An isoleucine lay at the centre of the site, on a strand that ran from a pair of leucines into a glutamate and an aspartate, beside a helix bearing lysines and a glutamine. The target was a response regulator of citrate/malate metabolism from Piscirickettsia, possibly a single domain of it, and the binder was a nanobody of 126 residues. Every structure and binding outcome described here was computed rather than measured.

Target sequence: MKTIIFIESDKDDAKVFQEVFNQSKTIDCKLLIEDNAEEVFQLLSNGVIEVDLLVLDMSQRKINPHCLLKKIKDDLKEDCPYILVMGESIAELSVESAYREGADCYLIKPEITSRYQEIIYHLENYLVEKKQIPAELNLIDQHKNIA

Starting nanobody, numbered sequentially and not by an antibody scheme: QVQLQESGGGLVQAGGSLRLSCAASERTDGIDFMGWFRQGPGKEREFAAAIKTDDDFTYYADSVKGRFTISRDNDKNTVYLQMNSLKPDDTAVYYCAASEIVYLSLLRNPSEYDYWGQGTQVTVSS

Computed backbone of the complex, before any changes:
């Protein structure tokens, strides 16, 4: 069974994601939800949980970029989950910062249900078949290709 | 908008068993966790057991582990608490609780749950 953890401090946004996830999932996949990224780091580092994909909403919280995602990458190395960040800004500096912090994917947080359905579809394809998130959705890939 | 109704409470001798049921008024496919809390005389409401609805993984308070079993009926939106080897200290009002979102680290905290039943009394006599 594949496991996704969603780190979201706004419960209304977590509810939207969970609802779309439950309605859209086509594989046997577990969704864990947490409001505190430091708690997730402790759970992963101690081996209490294993996850295949980490989704972090950075749109509504301050993240210490030098402490958390980098710590996860450094500590877990090849066992590190795929790290996807949802942000608010398409600015090159925001995308670059997420990449330097350890994100594998950066996309704009969806405003509508059909966009969440599309993202979840691509997450499942990554989990099952290792199909990369399409470059038109992943701003890190767009940044690399343009720059 | 989810309404929860407990049943199965009552009076039982120490060492006995009871099975509590919690029926949800609507489908629970938007619910992340369902569980049981209890409030003994003069005590605060405390966690007893919870079940995660997507994989049926179960969580227990240390005080009930090995004696209580939580389970779910997928077809009827019902959660059960099988209580075995009951002790007088298990005397409490048992509340069913549910929430659409439960942060995993806070699953034992009553404030994390949005929907509550009216409670059912369990009394364990010596």
């Amino acid at each position: 069974m594949k496991t996704i953890i969603f780190i979201e401090s706004d419960k209304d946004d977590a509810k939207v994601f969970q609802e779309v996830f439950n309605q859209s999932k086509t594989i046997d996949c577990k969704l864990l939800i947490e409001d505190n990224a430091e708690e997730v780091f402790q759970l992963l580092s101690n081996g209490v949980i294993e996850v295949d994909l980490l989704v972090l909403d950075m749109s509504q919280r301050k993240i210490n970029p030098h402490c958390l995602l980098k710590k996860i990458k450094d500590d877990l190395k090849e066992d590190c989950p795929y790290i996807l960040v949802m942000g608010e800004s398409i600015a090159e500096l925001s995308v670059e910062s997420a990449y330097r912090e350890g994100a594998d994917c950066y996309l704009i947080k969806p405003e509508i249900t059909s966009r969440y359905q599309e993202i979840i579809y691509h997450l499942e394809n990554y989990l099952v078949e290792k199909k990369q998130i399409p470059a038109e959705l992943n701003l890190i890939d767009q940044h690399k290709n343009i720059a | 908008q989810v309404q929860l109704q407990e049943s199965g409470g009552g009076l039982v001798q120490a060492g006995g068993s009871l099975r509590l049921s919690c029926a949800a008024s609507e489908r629970t496919d938007g619910i992340d966790f369902m569980g049981w809390f209890r409030q003994g005389p003069g005590k605060e409401r405390e966690f007893a057991a919870a079940i995660k609805t997507d994989d049926d993984f179960t969580y227990y308070a240390d005080s009930v582990k090995g004696r209580f079993t939580i389970s779910r009926d997928n077809d009827k939106n019902t959660v059960y608490l099988q209580m075995n080897s009951l002790k007088p200290d298990d005397t409490a009002v048992y509340y069913c609780a549910a929430s659409e979102i439960v942060y995993l680290s806070l699953l034992r905290n009553p404030s994390e749950y949005d929907y509550w039943g009216q409670g059912t009394q369990v009394t364990v006599s010596s």

At the start, the binder's CDR3 loop lay against that isoleucine, Ile33, and its neighbours, while CDR2 met the target's Lys30, Leu31 and Leu32. Each trial altered the best design so far, called the baseline, and edits were kept only if they improved on it.

The first trial made S105D, and of baseline and variant, the better predicted binder was by far the baseline. In CDR3, Ser105 had hydrogen-bonded to the target's Glu34 through both backbone and side chain, and rested against Glu39. With aspartate, no reliable complex emerged. A carboxylate between these acidic residues probably brought repulsion where a small neutral hydroxyl had fitted.

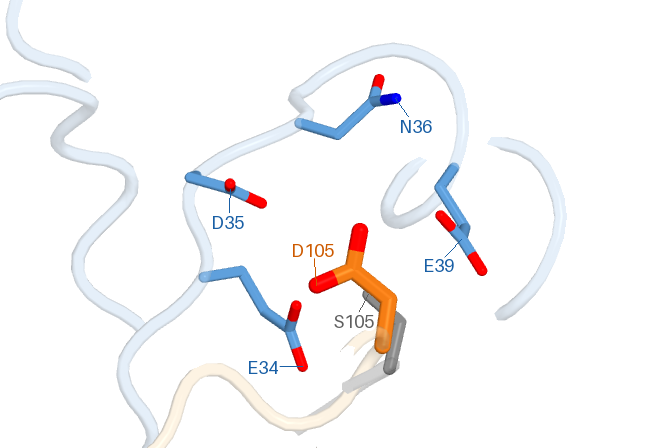
S105D, with the old side chain in gray, the new one in orange, and the target's Glu34, Asp35, Asn36 and Glu39 in blue. Each close-up shows one of several predicted models, with close polar atoms joined by dashes; the text follows the consensus of the predictions, so the two can differ.

Under E100K, predicted affinity moved downward. Glu100 of CDR3 had formed a salt bridge with the target's Lys15 and a backbone hydrogen bond to Gln18, though it also lay near Glu19. The variant's position was uncertain, but facing Lys15 with another positive charge presumably cost more than any relief near Glu19 repaid.

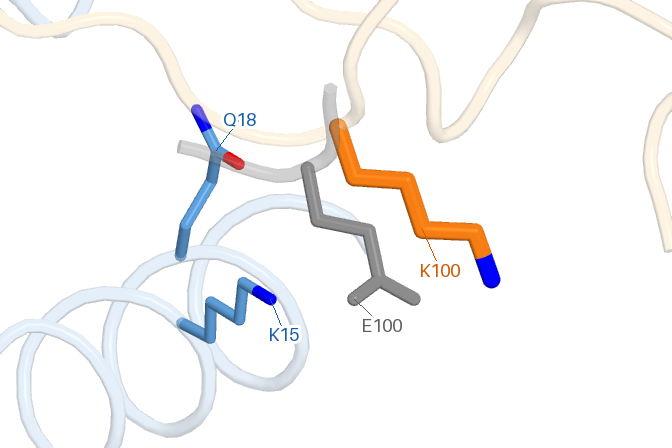
E100K beside the target's Lys15 and Gln18.

The model suggested that V102F left affinity much lower than before. Val102, in CDR3, had only grazed the target's Ile33, and the variant could not be placed with confidence. So slight a contact explained little, although a rigid aromatic ring may have been more than the loop could accommodate.

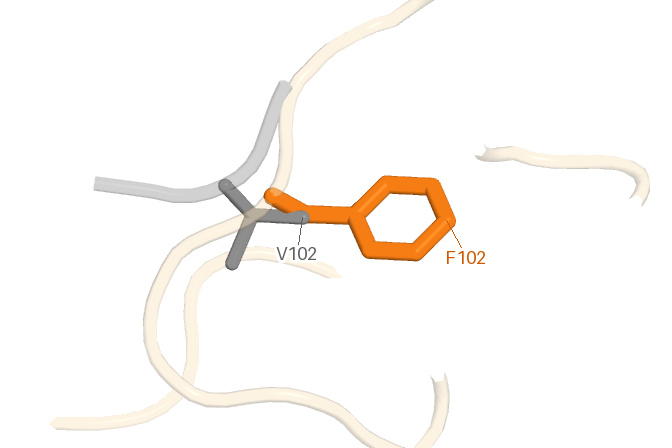
V102F, with no target residue near enough to be drawn.

The combination I31V/I101E/Y103W/S105F was expected to weaken binding greatly. Ile31 of CDR1 had merely brushed the target's Gln18, but Ile101 had nestled among Lys11, Ala14, Lys15, Gln18 and Ile33. The binder's Tyr103 had hydrogen-bonded to the backbone of the target's Glu8 and Ser9 while lying against Lys11, Ile33, Glu34 and Asp35. No dependable pose remained. Burying a charge at 101, enlarging the ring at 103 and removing the hydroxyl at 105 were all plausible causes.

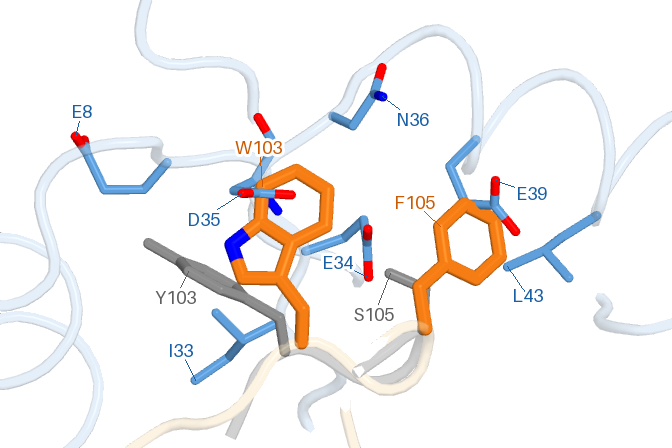
Y103W/S105F laid onto the earlier design's pose, near the target's Glu8, Ile33, Glu34, Asp35 and Glu39.

Predicted affinity after D55Y stood below that of the baseline. Asp55 of CDR2 had touched the target's Met1 and formed a salt bridge with Lys30. Tyrosine gave no settled arrangement, perhaps because a large neutral ring was a poor substitute for a compact polar group at the edge of the strand.

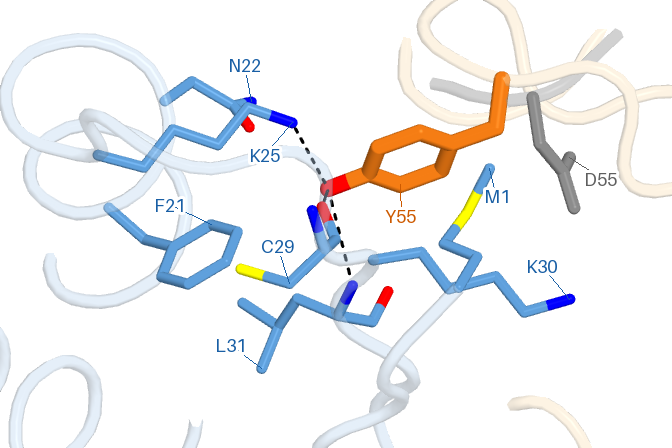
D55Y among the target's Met1, Asn22, Lys25, Lys30 and Leu31.

Between the baseline and G30L/D32W/D54S/Y103Q, the prediction strongly favored the baseline. Gly30 and Asp32 of CDR1 had lain at the fringe of the interface, near the target's Gln18. Asp54 of CDR2 had leaned on the target's Lys30 and hydrogen-bonded to the backbone of Leu31. The variant found no convincing fit. Added bulk in CDR1 or loss of the ring at 103 might have been responsible, but the edits could not be judged separately.

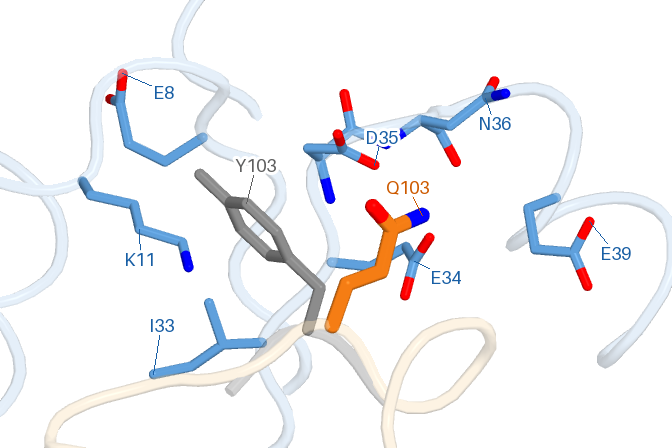
Y103Q laid onto the earlier design's pose, near the target's Glu8, Lys11, Ile33, Glu34 and Asp35.

Under D32N/D54S/I101V/L104F, computed affinity moved upward, and the variant became the baseline. Leu104 of CDR3 had engaged the target's Ile33 and Glu34 through its backbone. Phe104 kept the backbone bond to Ile33 and set its ring against the target's Leu32, Leu43 and Ile49, a hydrophobic patch well suited to it. Val101 lost the contacts isoleucine had made, Ser54 left the strand to lie loosely by the target's Gln18, Asn22 and Lys25, and Asn32 still only skimmed Gln18.

The pose shifted as well. The binder's Lys52 left Leu32 and hydrogen-bonded to Gln18, while its Asp55 exchanged the Met1 contact and the salt bridge for hydrogen bonds to Lys30 and the backbone of Leu31. The new hydrophobic packing was an attractive explanation, but the gain belonged to the edits as a set.

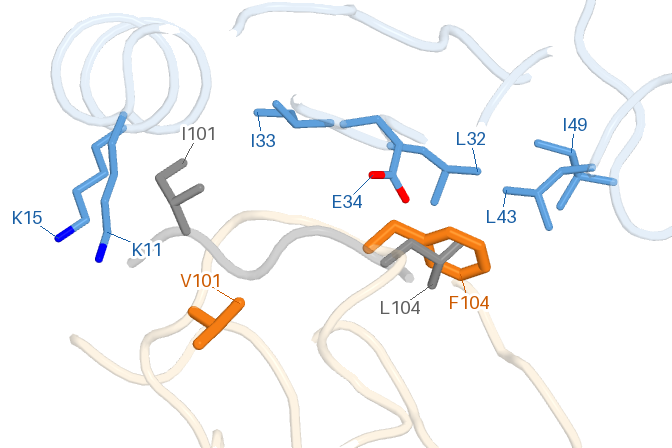
L104F/I101V with the target's Lys11, Lys15, Leu32, Ile33, Leu43 and Ile49.

The model put affinity far lower after D56L/Y103M. Asp56 of CDR2 had scarcely reached the target's Lys30, whereas Tyr103 now hydrogen-bonded to the backbone of the target's Glu8 and Lys11 and also touched Ala14. The variant's placement was unresolved. Methionine, with neither a flat ring nor a hydroxyl, seemed the likelier cause.

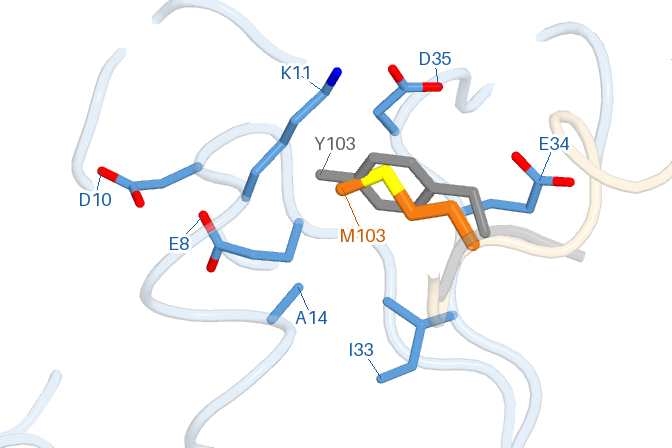
Y103M near the target's Glu8, Lys11, Ala14, Ile33, Glu34 and Asp35.

V102L was expected to strengthen binding, and it was carried forward. In the shifted pose, the binder's Val102 had come to rest on the target's Ala14, Lys15, Gln18 and Ile33. Leucine kept these contacts except Gln18, which now hydrogen-bonded to the binder's Asn32. Meanwhile the binder's Tyr103 gave up its backbone partners and its contact with Ala14. A longer aliphatic side chain probably filled the space between helix and strand better, without the rigid bulk of phenylalanine, which had been tried only in the earlier pose.

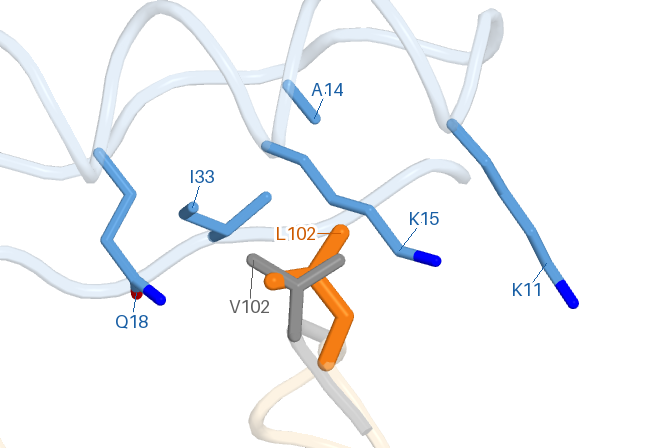
V102L among the target's Lys11, Ala14, Lys15, Gln18 and Ile33.

Modelled affinity after N32T/S105R stood far below that of the baseline. The edits replaced the binder's Asn32, newly bonded to the target's Gln18, and Ser105, still bonded to Glu34, and no trustworthy complex resulted. Arginine might seem a natural partner for Glu34 and Glu39, but may have been too long for the space. Threonine may equally have failed to reach Gln18.

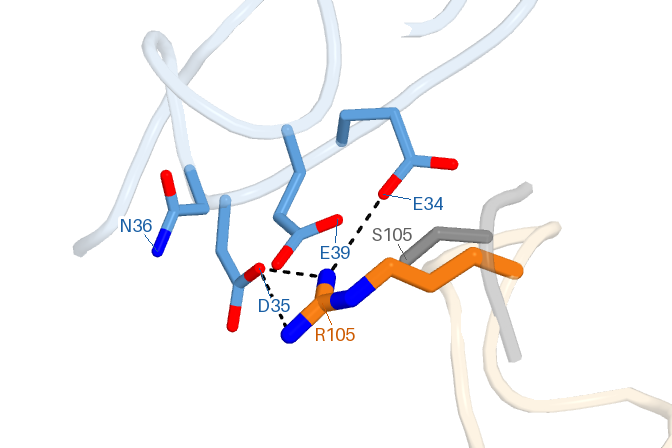
S105R beside the target's Glu34, Asp35, Asn36 and Glu39.

Of the baseline and D55P, the baseline was much the better predicted binder. Asp55 had held the target's Lys30 through a backbone hydrogen bond, and the backbone of Leu31 through its side chain. Proline has neither an amide hydrogen nor a polar side chain, and it restricts the shape of a loop, which may explain why the model could no longer seat the binder.

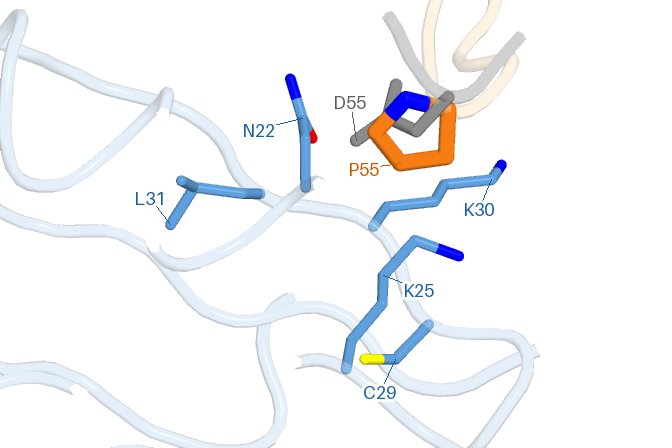
D55P near the target's Asn22, Lys25, Cys29, Lys30 and Leu31.

Under N32D/S54D/Y103S/S111D, predicted affinity fell steeply. The first two edits restored the starting aspartates, at binder positions now close to the target's Gln18 and Asn22, and Ser111 of CDR3 had made no lasting contact. The variant had no well-defined pose. Serine at 103 could hardly have covered Lys11, Ile33, Glu34 and Asp35 as tyrosine had, and the added negative charge may also have been unwelcome on a target with so many acidic residues.

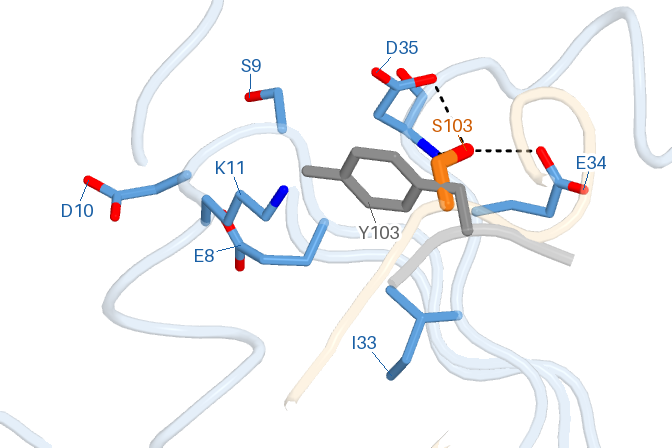
Y103S near the target's Glu8, Ser9, Lys11, Ile33, Glu34 and Asp35.

The model suggested that Y59L/Y103K left affinity much reduced. Tyr59 of CDR2 had rested on the target's Val48, and with both tyrosines replaced, the binder could not be reliably positioned. Lysine at 103 might have paired with the target's Glu34 or Asp35, but it also risked repulsion from Lys11 and offered no ring to lay against Ile33. Either edit could have contributed.

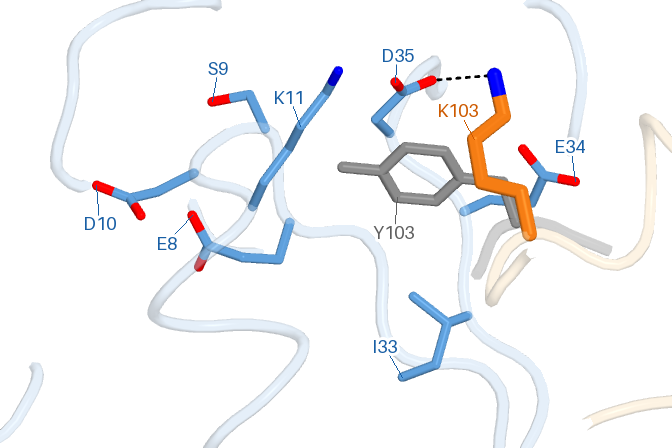
Y103K near the target's Glu8, Asp10, Lys11, Ile33, Glu34 and Asp35.

F104Q was expected to weaken binding severely. Glutamine could in principle have kept the backbone bond to the target's Ile33, yet no credible pose was found. Its polar amide was presumably a poor match for Leu32, Leu43 and Ile49, which the phenyl ring had covered. As a lone edit, it showed how much the baseline's prediction depended on this side chain.

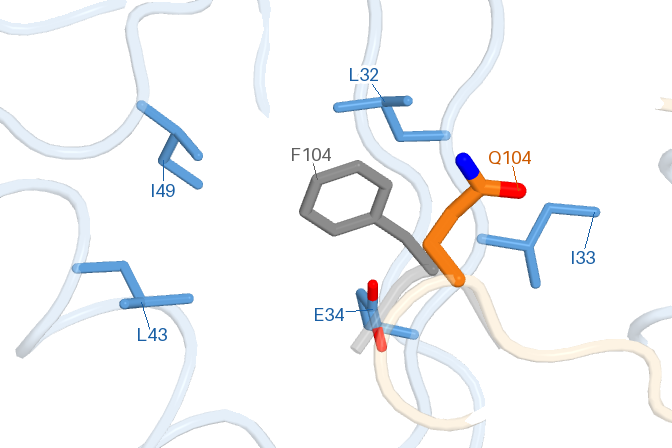
F104Q against the target's Leu32, Ile33, Glu34, Leu43 and Ile49.

Computed affinity after Y59F stood far below that of the baseline. The complex could still be modelled, but Phe59 lost the contact that tyrosine had made with the target's Val48. Elsewhere, the binder's Tyr103 regained a hydrogen bond to the backbone of Glu8, and its Phe104 reached the target's Ile5. The hydroxyl at 59 may have helped position the ring, but the contacts did not account for so large a loss.

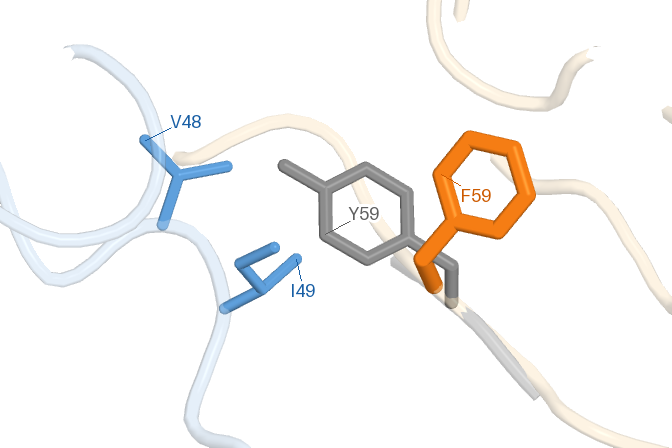
Y59F beside the target's Val48 and Ile49.

Set against F57L/Y103F, the baseline was predicted to be the better binder by a wide margin. Phe57 of CDR2 had lain across the target's Lys30 and Leu32, and the variant's pose was indeterminate. Leucine offered those residues a smaller surface, while phenylalanine at 103 kept the ring but lost the hydroxyl. The pairing left open which change mattered.

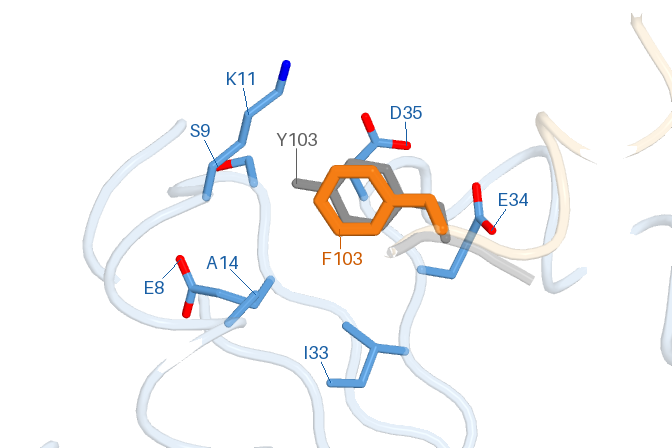
Y103F near the target's Glu8, Ser9, Lys11, Ala14, Ile33, Glu34 and Asp35.

Under L107V/N109K, predicted affinity moved upward, and both edits were kept. Neither CDR3 position touched the target consistently, before or after, although the binder's Tyr103 recovered its hydrogen bond to the backbone of the target's Glu8. That bond had also appeared with Y59F, so it was not a sufficient explanation. An effect on loop shape or overall charge was possible.

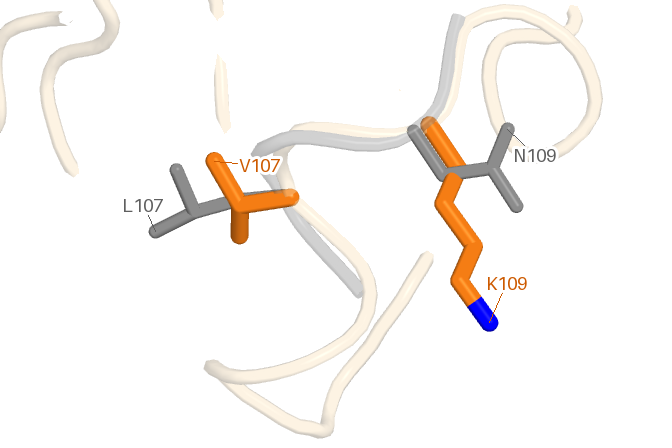
L107V/N109K, with no target residue close enough to be drawn.

This variant was the best overall, differing from the start by D32N/D54S/I101V/V102L/L104F/L107V/N109K. It was predicted to bind far better than the starting nanobody, with moderate confidence in the modelled interface.

Final sequence: QVQLQESGGGLVQAGGSLRLSCAASERTDGINFMGWFRQGPGKEREFAAAIKTSDDFTYYADSVKGRFTISRDNDKNTVYLQMNSLKPDDTAVYYCAASEVLYFSLVRKPSEYDYWGQGTQVTVSS

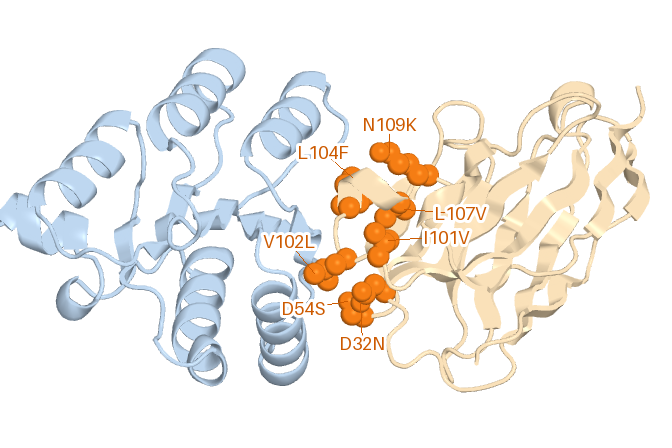
The final complex, with the target in pale blue, the binder in pale orange and the side chains that differ from the start as orange spheres.

The predictions favored an interface carried by binder positions 102 to 105, lying around the target's Ile33. They favored leucine at 102, against Ala14, Lys15 and Ile33, and phenylalanine at 104, over Leu32, Leu43 and Ile49. Small, neutral serine suited 105, beside Glu34 and Glu39. Tyrosine at 103 combined broad packing with hydrogen bonds to the backbone of Glu8 and Ser9, and every variant lacking it fared much worse, though each carried other edits too.

In CDR2, the predictions favored aspartate at 55, bonded to Lys30 and Leu31, and tyrosine at 59, on Val48. The binder's Phe57 covered Lys30 and Leu32, while Asn32, Lys52 and Ser54 supplied polar partners for the target's Gln18 and Asn22, although none of those binder residues was tested alone. The clearest things to avoid were a polar side chain at 104, an acid at 105, proline or a bulky ring at 55, loss of the hydroxyl at 59 and, at least in the starting pose, lysine at 100 or phenylalanine at 102.